Student: An isoleucine on one of the target's helices sits at the heart of this site. The target is deoxynucleotide monophosphate kinase from Ralstonia: MLIGLTGPAQSGKDTAAQHLRAHHGFRQIAFADPLRAMLMAAFALTRADFEPGRKEEVLPEVGKSPRQLMQSLGTEWGRQLVHPDVWVRLAEDTILAECITNGRSVVVSDVRMENEADMIRKHGGIVIHLHRAAARRVNPHSSERGIAVHGGDIEVFNNGRPEALFEQLDAVVLAALESAEARV

The starting design is a 92-residue minibinder: GRERTRRIFEREARAFRRSGRRLRPPSPRTLRALRLYTAMALDAIAALLRDTDSPARLERLYRQIAARLVEIAGDPALARRYFELTLERVDR

Predicted starting complex, target first:
């Protein structure tokens, strides 16, 4: 089973992904995974350097934070110099390996771009739009406008207790399992 | 591609017979796992067919599916049944 999570920062994407991992055995993948791996190798960084707080700290010998390095590597090199879909194509290969070779369900936790969502739908995946009525909506910029909702997508409203979010996620997983079994 | 992949089940059937393992009825959990995996396999094949006309990539995908079906089923004959079911659904 393939799920993509999209929504603004603090909409509950990480909480949703952790629930799917812990309670449904999902493998979590991010489009940014190869970017972090490349920077870890090049600058002797660890995963801790990409955690909240530390990812904003400027690396003295480089003059850039891990976040700034990820953005320039992902955008200026990857999408602009190599190919607009380079990170999508890499993630697609990883998703197929996990789903087909390892037989695992996959959650992609950082869907931000239309081509990312399109790739998930192409593979029979479900795109879940997480919404939260928080002050973060005060900044309605194009970069955080989100992804258009398609007819097969699911919208989840995370405005209550965490258990309400988990119940909605569990219902999505159950419905998808039933649909998958009916196709066979 | 498909015929070469089918030979995987013949090889696995011979290895199964040599192992001395006895045939057992598949558990409800095993049958559910086979159905869920088959659904993912169908989606992967459909996506590959939309994106490319590469016989080599399709054959590689079939071999990966066959190998995983054998692992889930434990019984090569049962695994082959689900492989053929997958191909029937693709051809619809």

How do they meet?

Tutor: Structures and outcomes here are all a model's predictions, not laboratory measurements. The binder's Y37 and A44, on helix 2, and L61, on helix 3, gather around that target isoleucine, I100. Helix 2 also forms salt bridges to target K122, E181 and R183. Each step is compared with the baseline, the best design so far.

Student: Should I expect A44Y with A47E to boost binding?

Tutor: No, expect a decline. On helix 2, Y44 extends alanine's contact with target I100 to L96, C99 and H123. E47 still lies against target K122 and H123 and pairs with the lysine, but it approaches the like-charged E92, and binder D51 loses its own bridge to K122. Those costs may outweigh the added packing, though neither swap is isolated.

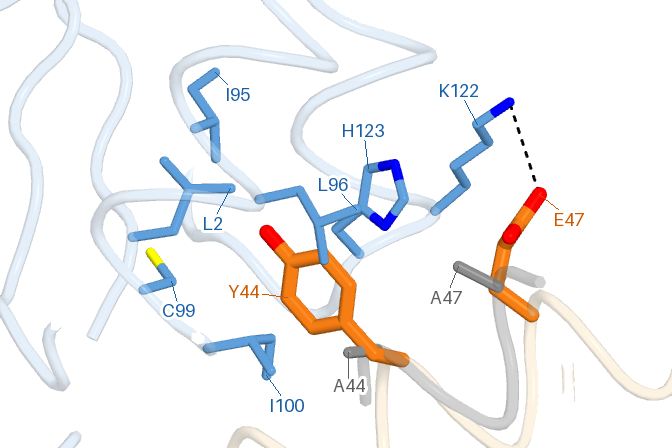
A44Y and A47E near target L96, I100 and K122, with old side chains gray, new ones orange and target residues blue. In every panel, a dashed line is a polar contact in that particular model; the discussion ignores those that don't recur across predictions.

Student: Does binding rise after A47Y alone?

Tutor: No, it is predicted to fall sharply, with no reliable binding arrangement. The ring may be hard to fit where alanine nestles against target K122 and H123.

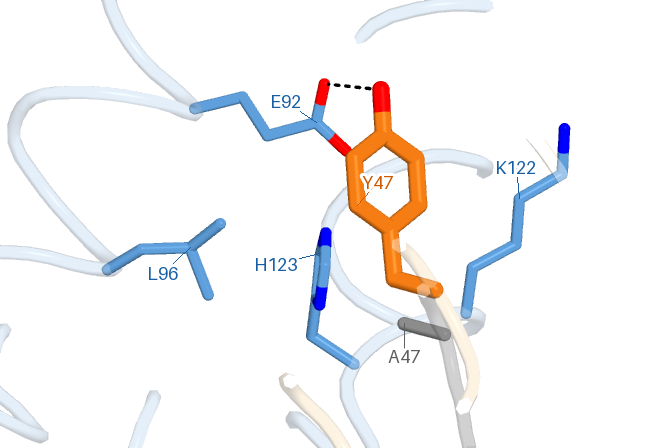
A47Y with target E92, L96, K122 and H123.

Student: How does A47Y with R89I compare with the baseline?

Tutor: It probably matches it. Y47 packs against target E92, K122 and H123 and hydrogen-bonds to E92, while binder D51 loses its salt bridge. On helix 4, I89 gives up arginine's hydrogen bond to the target R183 backbone. So tyrosine can fit, though the contacts don't explain why it needs the second swap. The starting design remains the baseline.

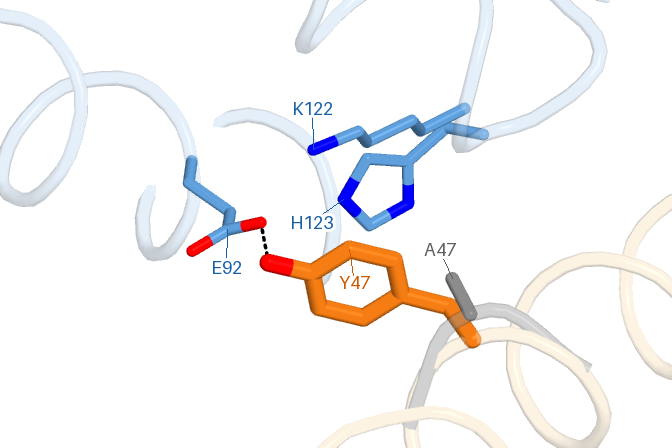
A47Y with target E92, K122 and H123.

Student: What do D51P and R68I do to binding?

Tutor: They greatly weaken predicted binding, leaving no dependable pose. Proline removes the charge that pairs with target K122 and may distort helix 2. On helix 3, isoleucine cannot make arginine's hydrogen bond to the target N102 backbone. Either could be responsible.

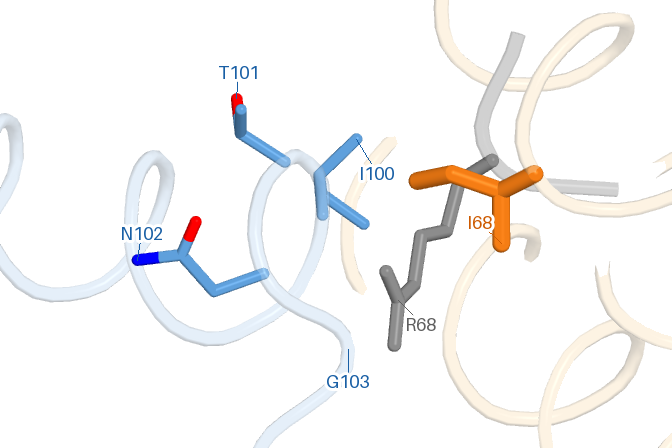
R68I laid onto the baseline pose, near target T101 and N102.

Student: Should I expect a boost from A47R with L85R?

Tutor: No, expect a steep decline, with the binder's placement uncertain. R47 would bring positive charge beside target K122, and R85, on helix 4, replaces a hydrophobic contact with target V184. Both are plausible costs.

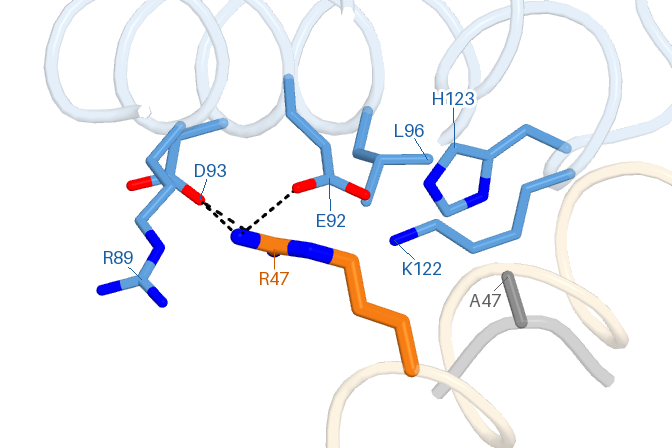
A47R with target E92, D93, K122 and H123.

Student: Does binding rise after Y82K?

Tutor: No, it falls a long way in the prediction, and no convincing complex emerges. This helix 4 tyrosine only grazes target V184, so its contacts explain little. Perhaps the ring supports the binder's own fold.

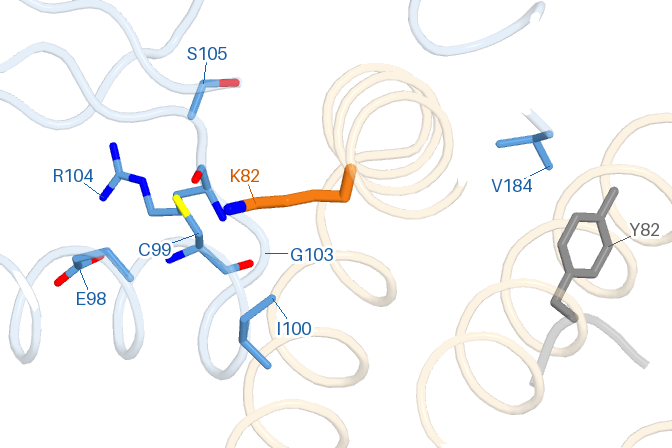
Y82K laid onto the baseline pose, near target G103, R104 and V184.

Student: How does L36M with D43N compare?

Tutor: It probably underperforms badly, with no settled pose. Both sit on helix 2, where L36 rests on target L177 and E181 and D43 pairs with target R183. Methionine is more flexible than leucine, and asparagine keeps aspartate's shape without its charge. I suspect the lost salt bridge, but the swaps come together.

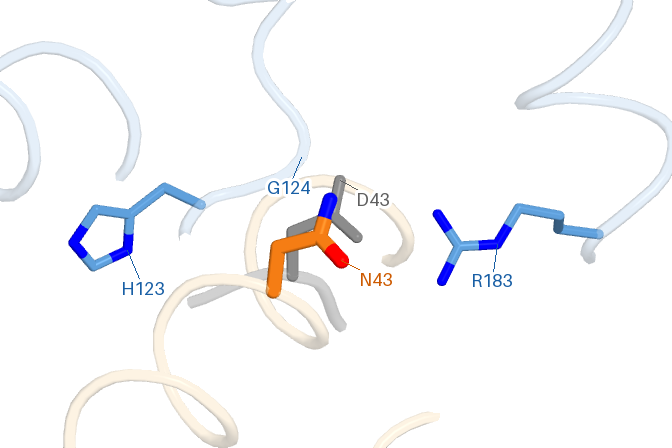
D43N with target H123, G124 and R183.

Student: What do D51M and Q64R do?

Tutor: They are predicted to weaken binding severely, and the model cannot place the binder reliably. Methionine cannot form D51's bridge to target K122. On helix 3, arginine adds length and charge where glutamine just brushes target I100 and T101. Either change may matter.

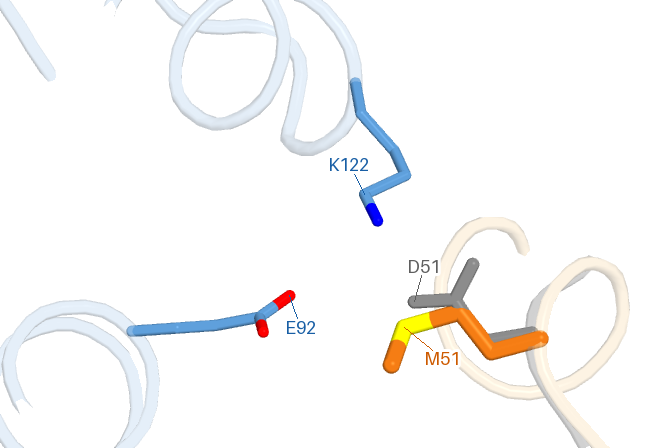
D51M with target E92 and K122.

Student: Should I expect L61Y with Q64A to boost binding?

Tutor: Yes, a boost is likely. On helix 3, Y61 keeps leucine's contact with target I100 and adds L96, while the small A64 settles against T101. Binder L48 now reaches target L96, I65 reaches I100, and R57 forms a salt bridge with D93. A larger side chain beside a smaller one may seat the helix more snugly. Both swaps enter the baseline.

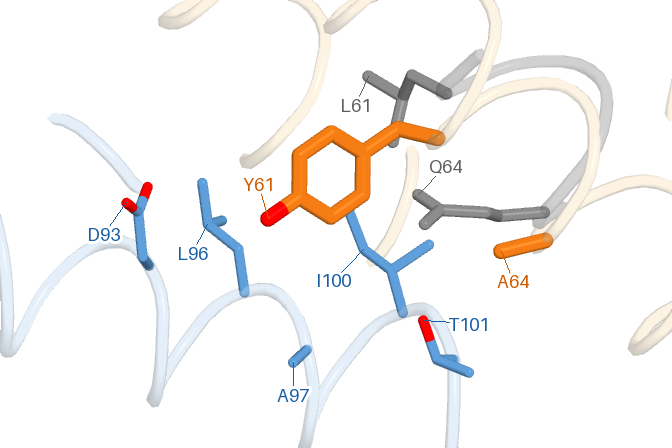
L61Y and Q64A with target L96, I100 and T101.

Student: Does binding rise after R68N with R89Y?

Tutor: No, the model has it falling steeply, without a trustworthy pose. In this baseline, R68 hydrogen-bonds to the backbone of target T101 and N102, and R89 to that of R183. Asparagine may be too short to reach, and tyrosine differs in shape and charge. Their effects cannot be separated.

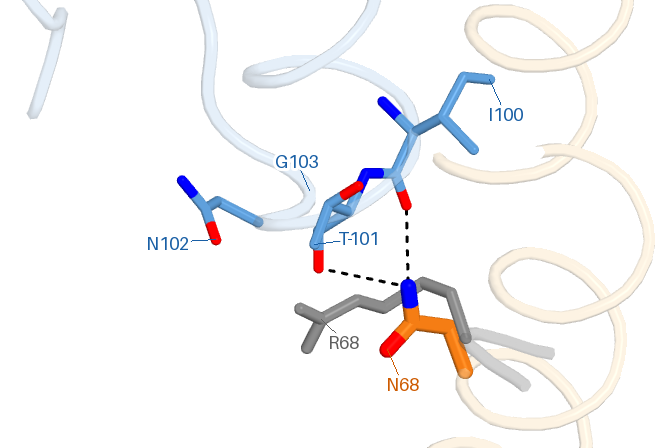
R68N with target T101, N102 and G103.

Student: How does A47F compare with the baseline?

Tutor: It probably does far worse. The binder shifts to a different pose, with F47 against target S72, L73 and W77 instead of K122 and H123. The original polar surroundings may suit a ring poorly when it lacks tyrosine's hydroxyl.

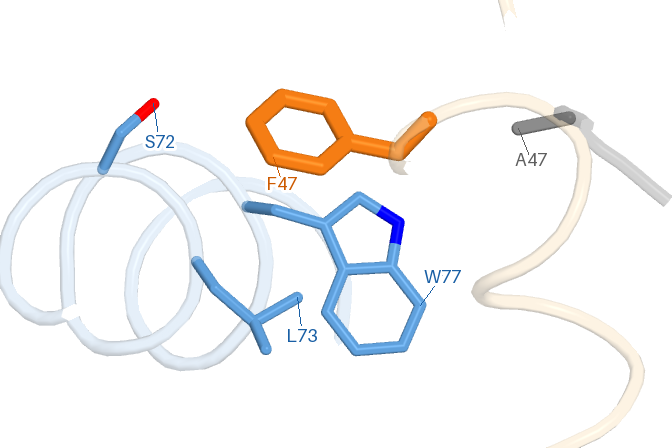
A47F with target S72, L73 and W77, the baseline binder laid onto the variant's pose.

Student: What does R68K do to binding?

Tutor: It strengthens predicted binding and joins the baseline. Lysine stays against target N102 but drops arginine's backbone hydrogen bonds, while binder R50 regains one to the target K122 backbone. Those arginine bonds therefore seem dispensable. A long, positive side chain may be what counts, though the contacts don't fully explain the gain.

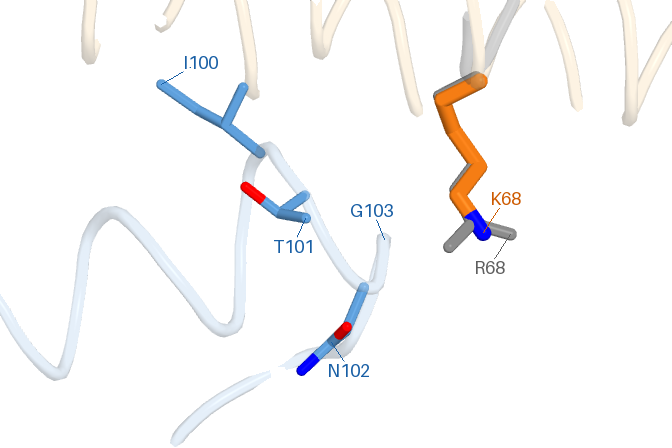
R68K with target T101, N102 and G103.

Student: Should I expect a boost from Y37F with A44P?

Tutor: No, expect a large decline and no well-defined complex. Phenylalanine lacks the hydroxyl with which Y37 bonds to the target I100 backbone. Proline could kink helix 2 just where A44 touches I100. Both threaten the same central patch.

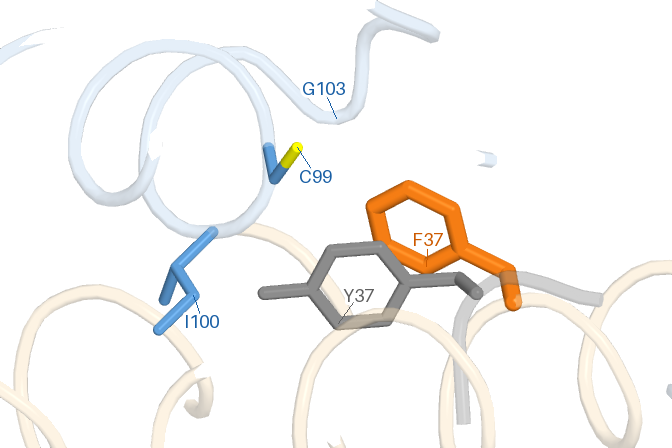
Y37F laid onto the baseline pose, near target C99, I100 and G103.

Student: Does binding rise after L36K with D43Q?

Tutor: No, it is computed to drop heavily. K36 loses leucine's packing on target L177 and hardly meets E181, despite their opposite charges. Q43 loses the bridge to target R183 and only skims its surroundings. Binder R32 and R35 also lose their bridges to E181, suggesting this whole stretch of helix 2 loosens.

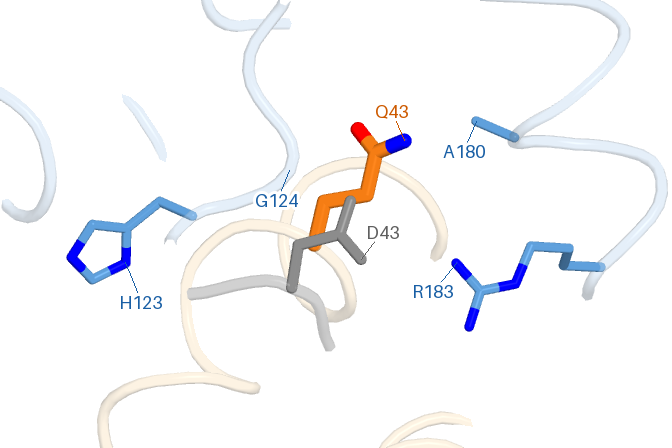
D43Q with target H123, G124, A180 and R183.

Student: How does M40E with Y61L compare?

Tutor: It probably falls far short of the baseline, with no credible pose. On helix 2, M40 packs against target C99 and G103, where glutamate would risk burying a charge. Y61L removes the ring spanning target L96 and I100. The starting design accommodates leucine there, so I suspect the glutamate more, without proof.

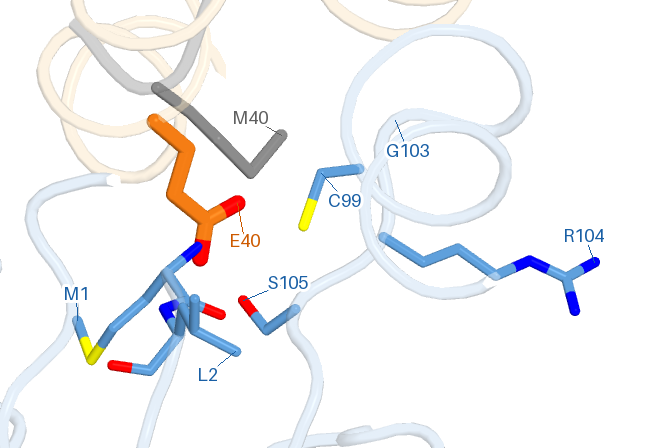
M40E laid onto the baseline pose, near target M1, C99 and G103.

Student: What do A44M and Y82F do?

Tutor: They strengthen binding in the prediction, and both are kept. Where alanine touches only target I100, M44 also reaches L2, L96, C99 and H123; its flexible, nonpolar chain seems suited to that pocket. F82 retains the baseline's packing on target V184 without the hydroxyl. Binder R57 adds a bridge to target E92, R35 trades its E181 bridge for a hydrogen bond to the V184 backbone, and R50 loses its backbone bond. Methionine's packing is an appealing explanation, but neither swap is isolated.

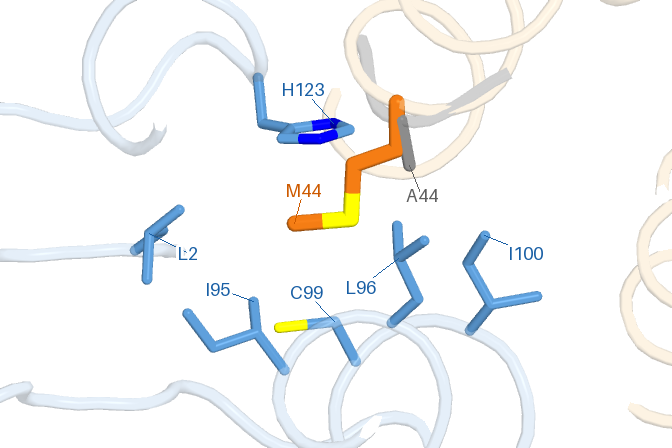
A44M with target L2, L96, C99, I100 and H123.

Student: Which design is best overall?

Tutor: The one carrying A44M, L61Y, Q64A, R68K and Y82F. It is predicted to be far better than the start, with a confidently modelled interface: GRERTRRIFEREARAFRRSGRRLRPPSPRTLRALRLYTAMALDMIAALLRDTDSPARLERYYRAIAAKLVEIAGDPALARRFFELTLERVDR

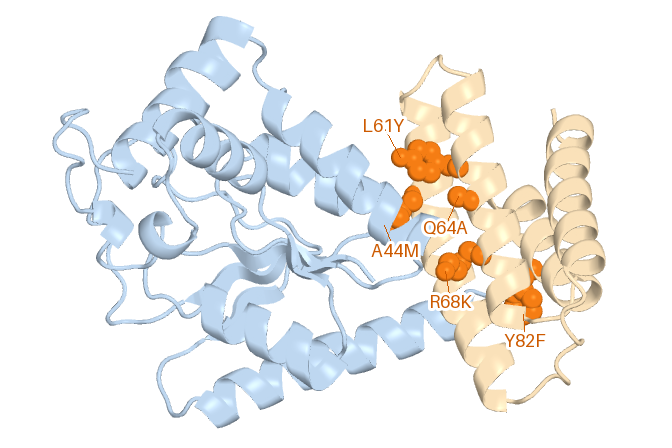
The final complex, with the target pale blue, the binder pale orange and side chains differing from the start as orange spheres.

Student: So what does this target want from a binder?

Tutor: The predictions favor hydrophobic cover over target L96, C99 and I100, supplied by binder Y37, M40, M44, L48, Y61 and I65. They favor a small residue at 64 against target T101, lysine at 68 beside N102, leucine at 36 on L177 and an aromatic ring at 82 near V184. Around that core, the favored design pairs binder R32 with target E181, D43 with R183, D51 with K122, and R57 with E92 and D93.

Alanine is the safest choice at 47, since no larger residue improves on it, and lysine at 82 is disfavored. The predictions also discourage prolines in helix 2, charges at 36 or 40, and neutralizing D43 or D51, although those warnings all rest on paired swaps.